The target is a YciI family protein from an unclassified Mycobacterium.

Target sequence: MTVLPPELQQLEARMAKIPLFAIVMHATDKFQSPPTMQGAALLAKHLRYLLDLEDQNRLLAAGPLDRDAGGPVDGIAIIRADCREEAEAIAANEPLHKAGWRANTVRSWELNMGALTPAARAACEAAR

Starting minibinder: DYTEEEIYEELFRATLEESGDPDEAREITEDLIEEYPQEGQSGWEYLMFLLMMAFLILEERRR

Modelled complex:
């Protein structure tokens, strides 16, 4: 364990160090299929899945990436999970991934700073 | 892009296929178009949204 210089100790004291996971959702060529009820139902299941995670205090943030660019739409979700295995299960069970519209990957992500930090800490504490 | 007529026809057709009831499909189609007029999105985006809403309505009714 390394002892930090005084200036770096001040910077580190400001960092929240909240251990989270990022689910990075990479769109495949199946994304944006022509409009069908089956595709719409899949999108509804995707949204329901994420809202259920939010209701469980497991989803801190989610949204599309580069939606206005046209073409396949990637996404990202920031989740709370007890371990990587749990986060990977959440990513693997996500409906767009299961249907092949996206290929989800999990990255550990330490939230250290930003306006969302107090809410993220509260959500993690409320999960007890 | 989709015209208004094409949006109505495809929403009705898809809703009927899912519901199996022409009166229910017409009701849902007309209600959704009235409640959610197209604003600035493409016809594709709008139709996809309406299809999703129709699915959610039918799913709720089946519970």
């Amino acid at each position: 364990m390394t002892v930090l210089p005084p200036e770096l100790q001040q910077l580190e004291a400001r960092m929240a160090k909240i251990p989270l996971f990022a689910i990075v959702m990479h769109a495949t060529d199946k994304f944006q299929s022509p409009p069908t009820m089956q595709g719409a139902a899949l999108l509804a299941k995707h949204l329901r899945y994420l809202l259920d995670l939010e209701d469980q205090n497991r989803l801190l943030a989610a949204g599309p990436l580069d939606r206005d660019a046209g073409g396949p739409v990637d996404g990202i979700a920031i989740i709370r999970a007890d371990c990587r295995e749990e986060a990977e299960a959440i990513a693997a069970n996500e409906p767009l991934h299961k249907a092949g519209w996206r290929a989800n990957t999990v990255r550990s992500w330490e939230l250290n700073m930003g306006a969302l930090t107090p809410a993220a800490r509260a959500a993690c504490e409320a999960a007890r | 892009d989709y015209t208004e007529e094409e949006i109505y026809e495809e929403l009705f057709r898809a809703t009927l296929e899912e519901s199996g009831d022409p009166d229910e499909a017409r009701e849902i189609t007309e209600d959704l178009i009235e409640e959610y007029p197209q604003e600035g999105q493409s016809g594709w985006e709008y139709l996809m949204f309406l299809l999703m809403m129709a699915f959610l309505i039918l799913e709720e009714r089946r519970r």

All structures and binding changes described here are computational predictions, not experimental observations.

## Step 1: Leu51

The first substitution is p.Leu51Lys, in the binder's third helix, where leucine rests against target Pro35 and Thr36. After p.Leu51Lys, the binder is predicted to bind more loosely, and the starting design remains the baseline. No reliable bound structure emerges. In these surroundings, lysine may not recover the cost of losing leucine's packing and partly burying a charge.

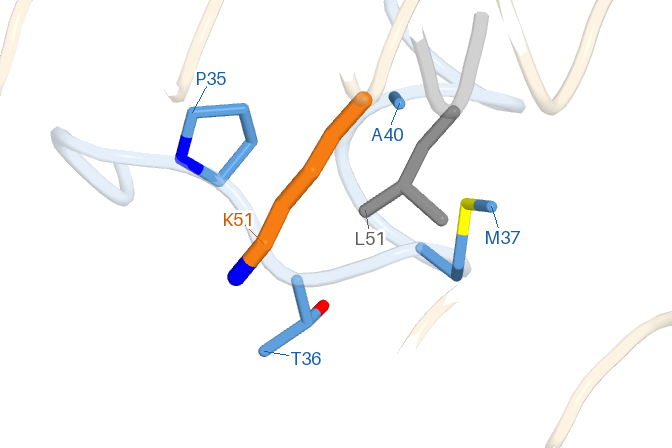
Binder p.Leu51Lys near target Pro35, Thr36, Met37 and Ala40, with the old side chain gray, the new one orange and target residues blue. Each close-up shows one of several predicted models, with close polar atoms joined by dashes; the text counts only contacts that most of the models share.

## Step 2: Met52

Binder Met52, the next residue along, lies across Leu43, Ala44 and Leu47 of a target helix. p.Met52Arg is predicted to be unfavorable for binding and is dropped. The variant's placement is uncertain, but this nonpolar patch plausibly offers nothing to compensate arginine's charge.

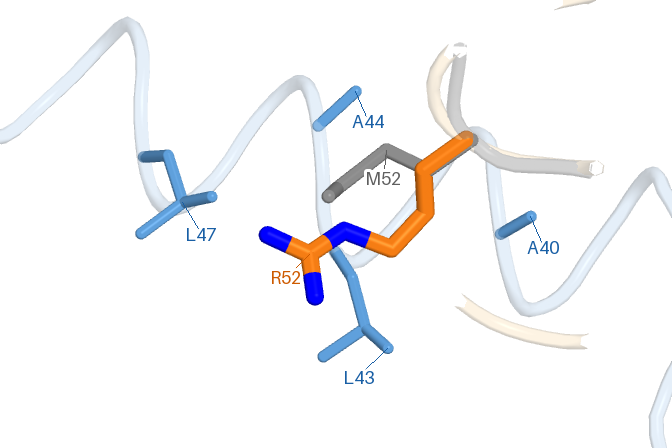
Binder p.Met52Arg, laid onto the baseline pose, beside target Ala40, Leu43, Ala44 and Leu47.

## Step 3: Glu18 and Leu51

In p.Glu18Arg+p.Leu51Phe, a first-helix glutamate touching target Met37 changes along with the leucine on target Pro35 and Thr36. If we introduce this pair, we expect looser binding, so the baseline stays. There is no dependable pose to inspect. The charge reversal, the bulkier ring or both could be responsible.

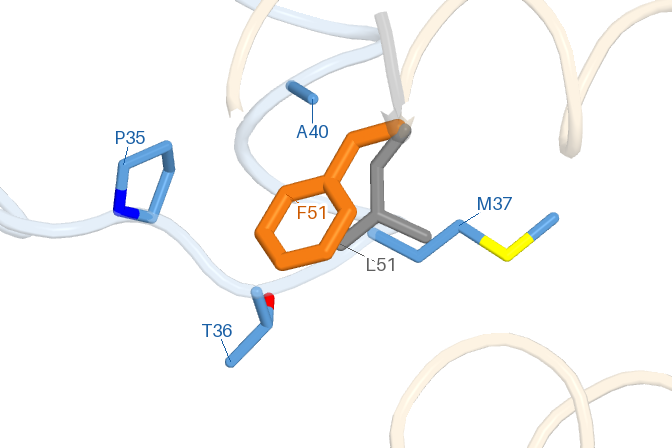
Binder p.Leu51Phe with target Pro35, Thr36, Met37 and Ala40.

## Step 4: Met52

p.Met52Gly removes the binder side chain covering target Leu43, Ala44 and Leu47. After this substitution, the binder is expected to bind more loosely, and methionine stays. The model cannot place the variant confidently. Glycine presumably leaves the patch uncovered, and its flexibility may also weaken the binder's helix.

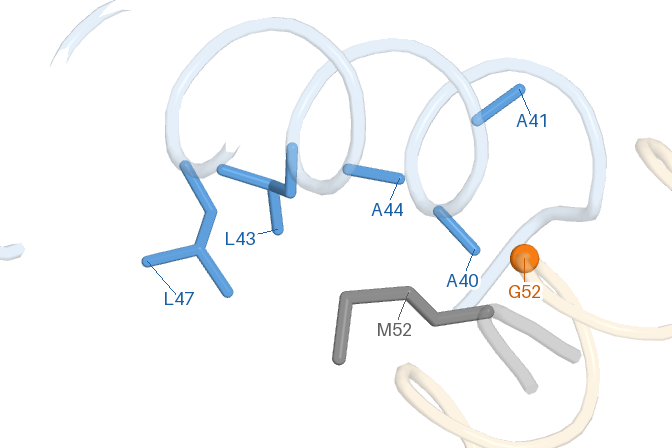
Binder p.Met52Gly opposite target Ala40, Ala41, Leu43, Ala44 and Leu47.

## Step 5: Met52

p.Met52Tyr offers an aromatic ring to the same target residues, Leu43, Ala44 and Leu47. It is predicted to be about neutral for binding and is not adopted.

Tyr52 meets target Ala40, Ala41 and Ala44 instead. Binder Trp44 gains target Phe31, while binder Ala14 loses target Met37, and binder Phe55 and Leu56 lose target Ala44. The gains and losses may cancel, with the small alanines leaving room for a flat ring.

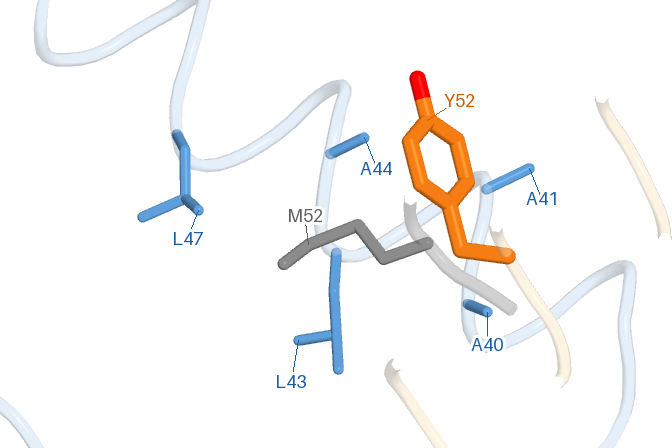
Binder p.Met52Tyr among target Ala40, Ala41, Leu43, Ala44 and Leu47.

## Step 6: Trp44

p.Trp44His alters a third-helix residue lying against Ser33 and Pro35 in a target loop. If we introduce it, the expected result is looser binding, and we keep tryptophan. No trustworthy pose results. Proline stacks well on broad aromatic faces, and the smaller, more polar histidine probably supplies too little of that surface.

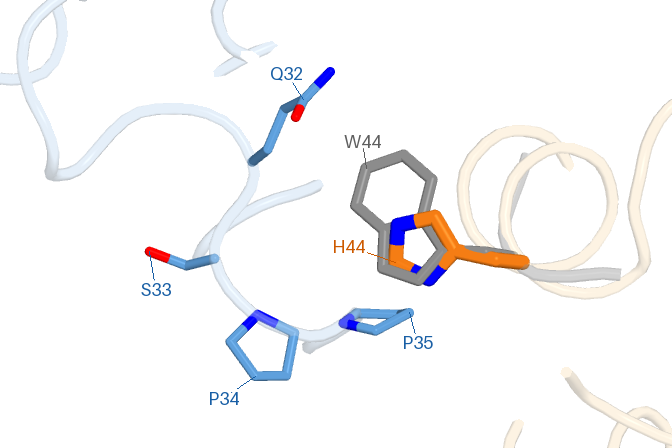
Binder p.Trp44His, superimposed on the baseline pose, with target Gln32, Ser33, Pro34 and Pro35.

## Step 7: Glu59

Late in the binder's third helix, p.Glu59Tyr replaces a glutamate that forms a salt bridge with target Arg48. After p.Glu59Tyr, the binder is predicted to bind less tightly, so the baseline holds. The bound arrangement is unresolved. Losing the negative charge is a reasonable explanation, especially with binder Arg63 close enough to repel target Arg48.

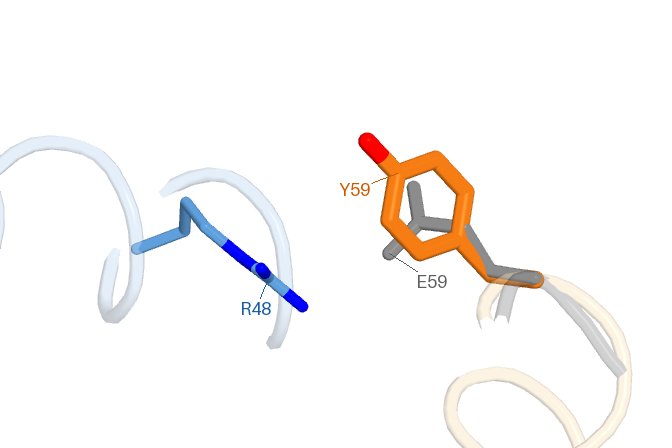
Binder p.Glu59Tyr, laid onto the baseline pose, near target Arg48.

## Step 8: Phe55

Binder Phe55, in the third helix, covers target Ala41 and Ala44. p.Phe55Pro is computed to be unfavorable for binding and is set aside. Its contacts cannot be read reliably. Proline removes the ring and cannot donate a backbone hydrogen bond, so it may distort the helix that carries most of the interface.

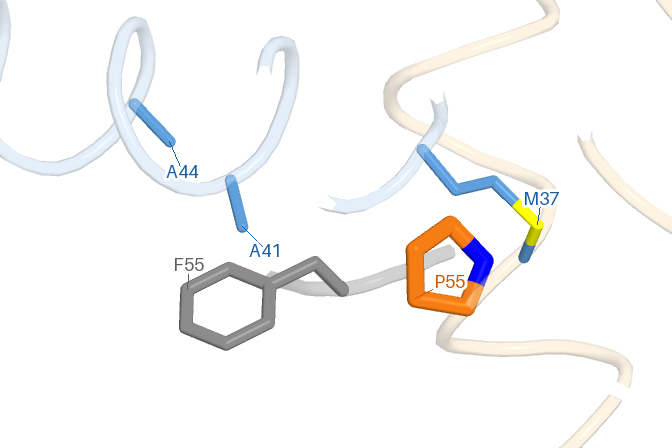
Binder p.Phe55Pro with target Met37, Ala41 and Ala44.

## Step 9: Ala14 and Met52

p.Ala14Val+p.Met52Asp changes a first-helix alanine touching target Met37 and the methionine on target Leu43, Ala44 and Leu47. If we introduce both, we expect much looser binding, and neither is kept. No convincing complex is modelled. Aspartate is short and charged, an apparently poor match for that patch, and valine could crowd target Met37. Their shares cannot be separated.

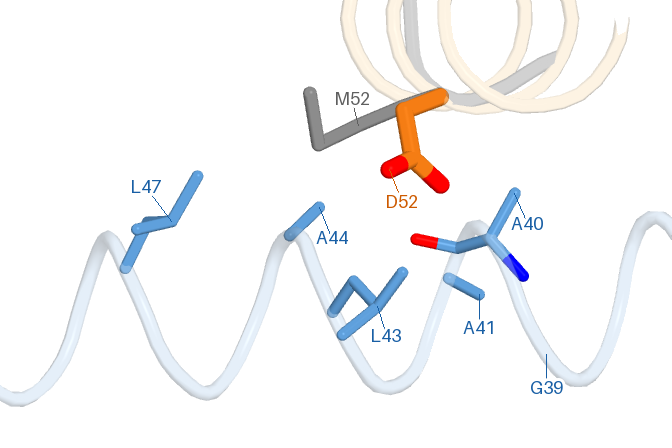
Binder p.Met52Asp, overlaid on the baseline pose, facing target Gly39, Ala40, Ala41, Leu43, Ala44 and Leu47.

## Step 10: Leu56

p.Leu56Tyr enlarges a third-helix residue that touches target Ala44. After this substitution, the binder is predicted to bind more loosely, and leucine stays. The ring may be too large for this spot, although without a secure pose that remains a guess.

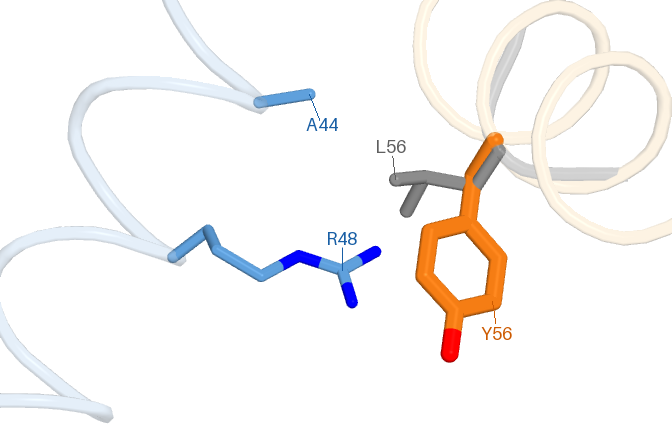
Binder p.Leu56Tyr, placed on the baseline pose, near target Ala44 and Arg48.

## Step 11: Leu47 and Met52

Binder Leu47, in the third helix, contacts target Pro35, while binder Met52 spans target Leu43, Ala44 and Leu47. p.Leu47Asn+p.Met52Gln is predicted to be unfavorable for binding and is discarded. The docking is uncertain. Both substitutions bring polar amides to nonpolar surfaces, where they may shed water without finding hydrogen-bond partners. Either could account for the decline.

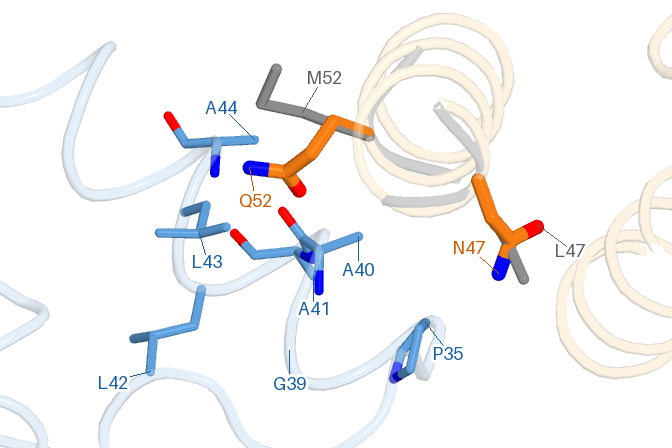
Binder p.Leu47Asn+p.Met52Gln, laid onto the baseline pose, with target Pro35 and the stretch from Gly39 to Ala44.

## Step 12: Met52 and Phe55

p.Met52Tyr+p.Phe55Leu changes the methionine on target Leu43, Ala44 and Leu47 and the phenylalanine on target Ala41 and Ala44. If we introduce the pair, we expect roughly steady binding, and the baseline is unchanged.

Tyr52 again covers target Ala40, Ala41 and Ala44, while binder Leu55 and Leu51 reach target Met37. Binder Leu56 leaves target Ala44. Target Arg48 loses both its salt bridge to binder Glu59 and its like-charged neighbor, binder Arg63. Since p.Met52Tyr alone is also predicted to be neutral, leucine seems tolerable at position 55 alongside it.

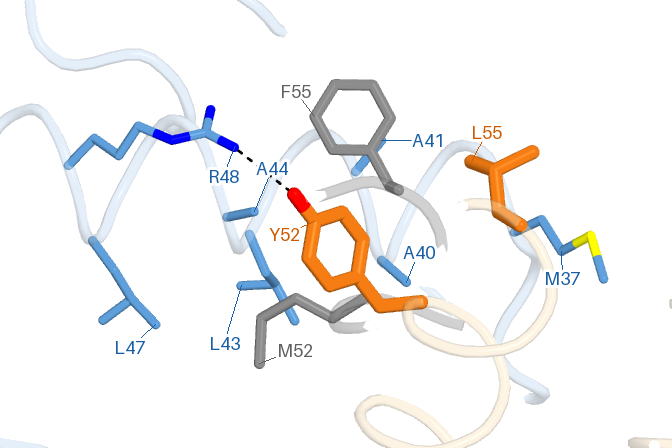
Binder p.Met52Tyr+p.Phe55Leu with target Met37, Ala40, Ala41, Leu43, Ala44, Leu47 and Arg48.

## Step 13: Ala14

p.Ala14Gly removes the first-helix methyl group that touches target Met37. After p.Ala14Gly, the binder is predicted to bind tighter, and this variant becomes the baseline.

Gly14 only grazes target Met37, which now contacts binder Leu51. Glycine usually costs helix stability, but here the extra room may let the target's methionine settle against the third helix.

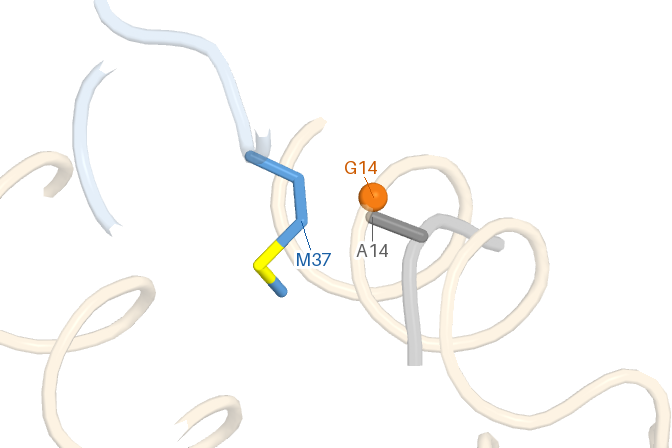
Binder p.Ala14Gly beside target Met37.

## Step 14: Glu39 and Phe55

In the Gly14 baseline, binder Phe55 touches target Met37, Ala41 and Ala44, while Glu39, in a binder loop, has no lasting target contact. p.Glu39Arg+p.Phe55Val is predicted to be unfavorable for binding and is not retained.

Arg39 also stays clear of the target. Val55 touches target Met37, Ala40 and Ala41 but misses Ala44. The shorter side chain is the more obvious suspect, though an indirect effect of the charge reversal is possible.

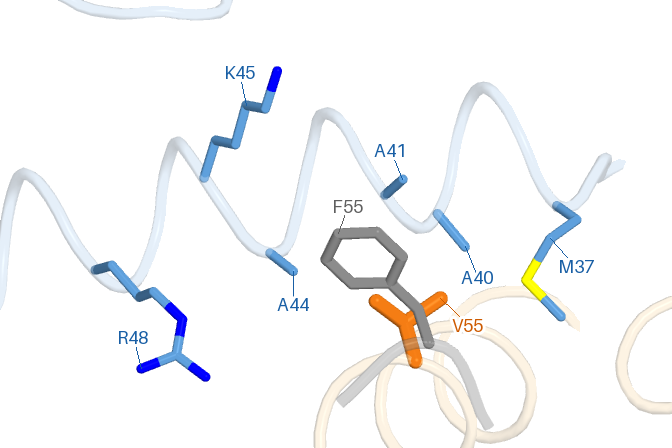
Binder p.Phe55Val with target Met37, Ala40, Ala41, Ala44, Lys45 and Arg48.

## Step 15: Pro22 and Phe55

p.Pro22Glu+p.Phe55Val changes a second-helix proline with no consistent target contact, plus the ring on target Met37, Ala41 and Ala44. If we introduce these, we expect looser binding, so the Gly14 baseline stands.

Glu22 makes no stable contact either, and Val55 again trades target Ala44 for Ala40. The repeated decline points toward valine, which has limited reach and suits helices poorly, although it is never tested alone.

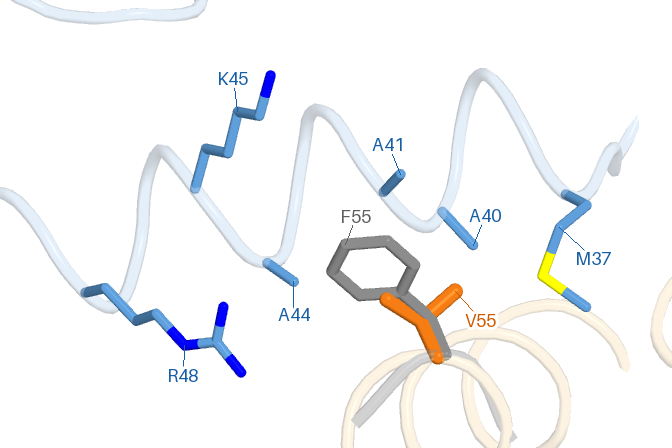
Binder p.Phe55Val, from the pair with p.Pro22Glu, near target Met37, Ala40, Ala41, Ala44, Lys45 and Arg48.

## Step 16: Leu47 and Phe55

p.Leu47Ser+p.Phe55Met replaces the binder leucine on target Pro35 and the ring on target Met37, Ala41 and Ala44. After these substitutions, the binder is expected to bind more loosely, and both are dropped.

Ser47 still touches target Pro35, and Met55 keeps target Met37 and Ala41 but loses Ala44. Binder Glu10 gains target Pro35, and binder Trp44 gains target Phe31. These additions apparently fail to offset serine's smaller surface, the missing ring or both.

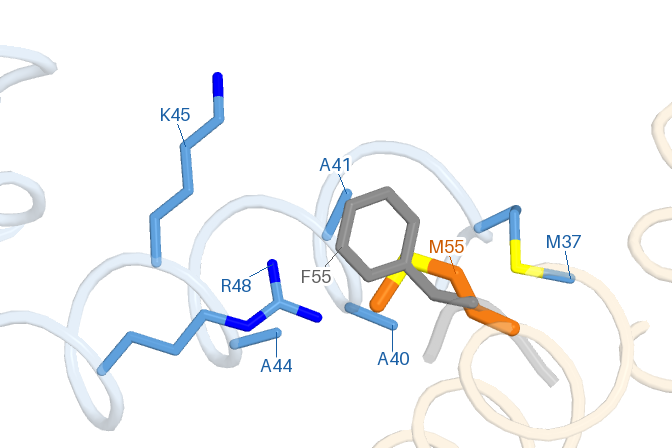
Binder p.Phe55Met with target Met37, Ala40, Ala41, Ala44, Lys45 and Arg48.

## Step 17: Leu51 and Phe55

Binder Leu51 now contacts target Pro35, Thr36 and Met37, and binder Phe55 contacts target Met37, Ala41 and Ala44. p.Leu51Ile+p.Phe55Leu is predicted to be strongly unfavorable for binding, leaving the baseline in place.

No credible pose is available to explain so large a drop. Isoleucine branches close to the backbone and may fit badly, or Leu55 may be tolerable only in a setting like that of step 12.

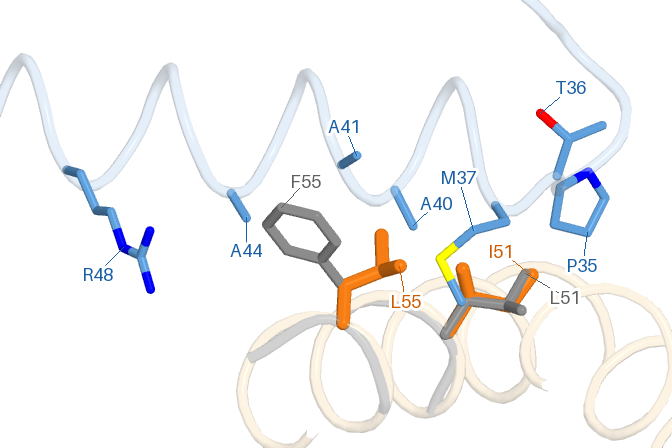
Binder p.Leu51Ile+p.Phe55Leu, laid onto the baseline pose, with target Pro35, Thr36, Met37, Ala40, Ala41, Ala44 and Arg48.

## Step 18: Thr15 and Leu51

p.Thr15Val+p.Leu51Lys changes a first-helix threonine that grazes target Met37 and the leucine on target Pro35, Thr36 and Met37. If we introduce this pair, we expect much tighter binding, and it becomes the baseline.

Val15 still only brushes target Met37. Lys51 lies along that methionine and hydrogen-bonds to the backbone of target Pro35. Binder Tyr2 shifts from target Pro35 to Pro34, which binder Glu10 also reaches. Binder Ser42 gains target Gly70, and binder Phe55 loses target Met37.

The same lysine is predicted to weaken binding in step 1, so context matters. Gly14, Val15 or both may help it pack its carbon chain while placing its amine on a carbonyl oxygen. Neither substitution in this pair can take the credit alone.

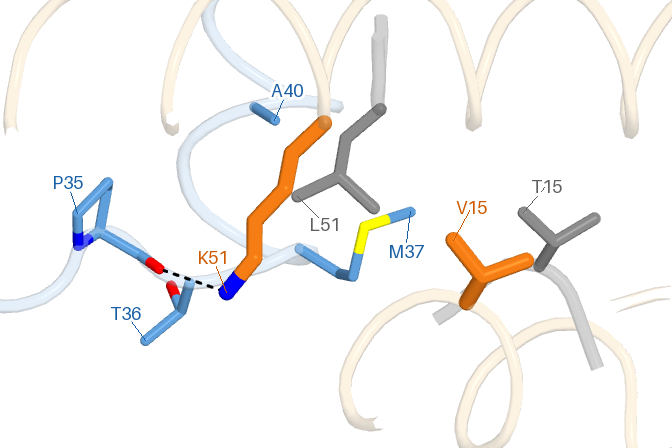
Binder p.Thr15Val+p.Leu51Lys with target Pro35, Thr36, Met37 and Ala40.

## What the predictions favor

The best design carries p.Ala14Gly+p.Thr15Val+p.Leu51Lys. It has a confidently modelled interface and is predicted to bind much more tightly than the starting design.

Final minibinder: DYTEEEIYEELFRGVLEESGDPDEAREITEDLIEEYPQEGQSGWEYLMFLKMMAFLILEERRR

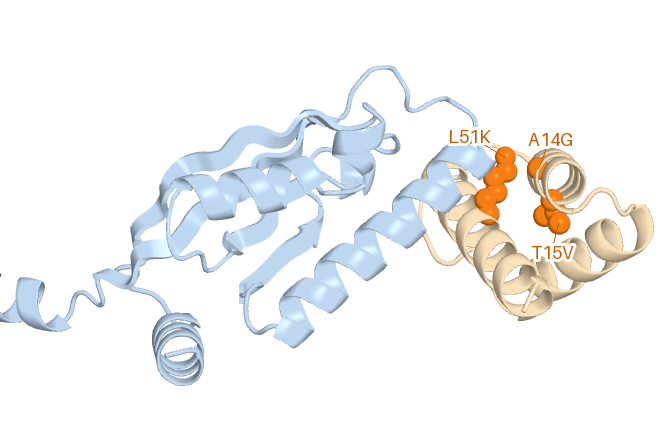
The final complex, with the target pale blue, the binder pale orange and side chains that differ from the start as orange spheres.

The predictions favor a third helix that presents large, mostly nonpolar side chains. Binder Trp44 covers target Phe31, Ser33, Pro35, Gly71 and Pro72, with hydrogen bonds to Ser33 and the Gln32 backbone. Binder Leu47 and Met48 also meet target Pro35, and Met48 extends to the target helix. Along that helix, binder position 52 suits methionine or tyrosine, and position 55 does best with phenylalanine over target Ala41 and Ala44.

Polar groups are favored where they have partners: binder Glu59 with target Arg48, and binder Lys51 with the target's Pro35 backbone. That lysine is favored only in the design with Gly14 and Val15, where the small residue at position 14 appears to leave room for target Met37.

The predictions argue against charge or glycine at binder position 52, histidine at 44, proline at 55, and tyrosine at 56 or 59. On evidence from paired substitutions only, they also discourage small polar residues at 47, valine at 14 or 55, and isoleucine at 51 together with leucine at 55.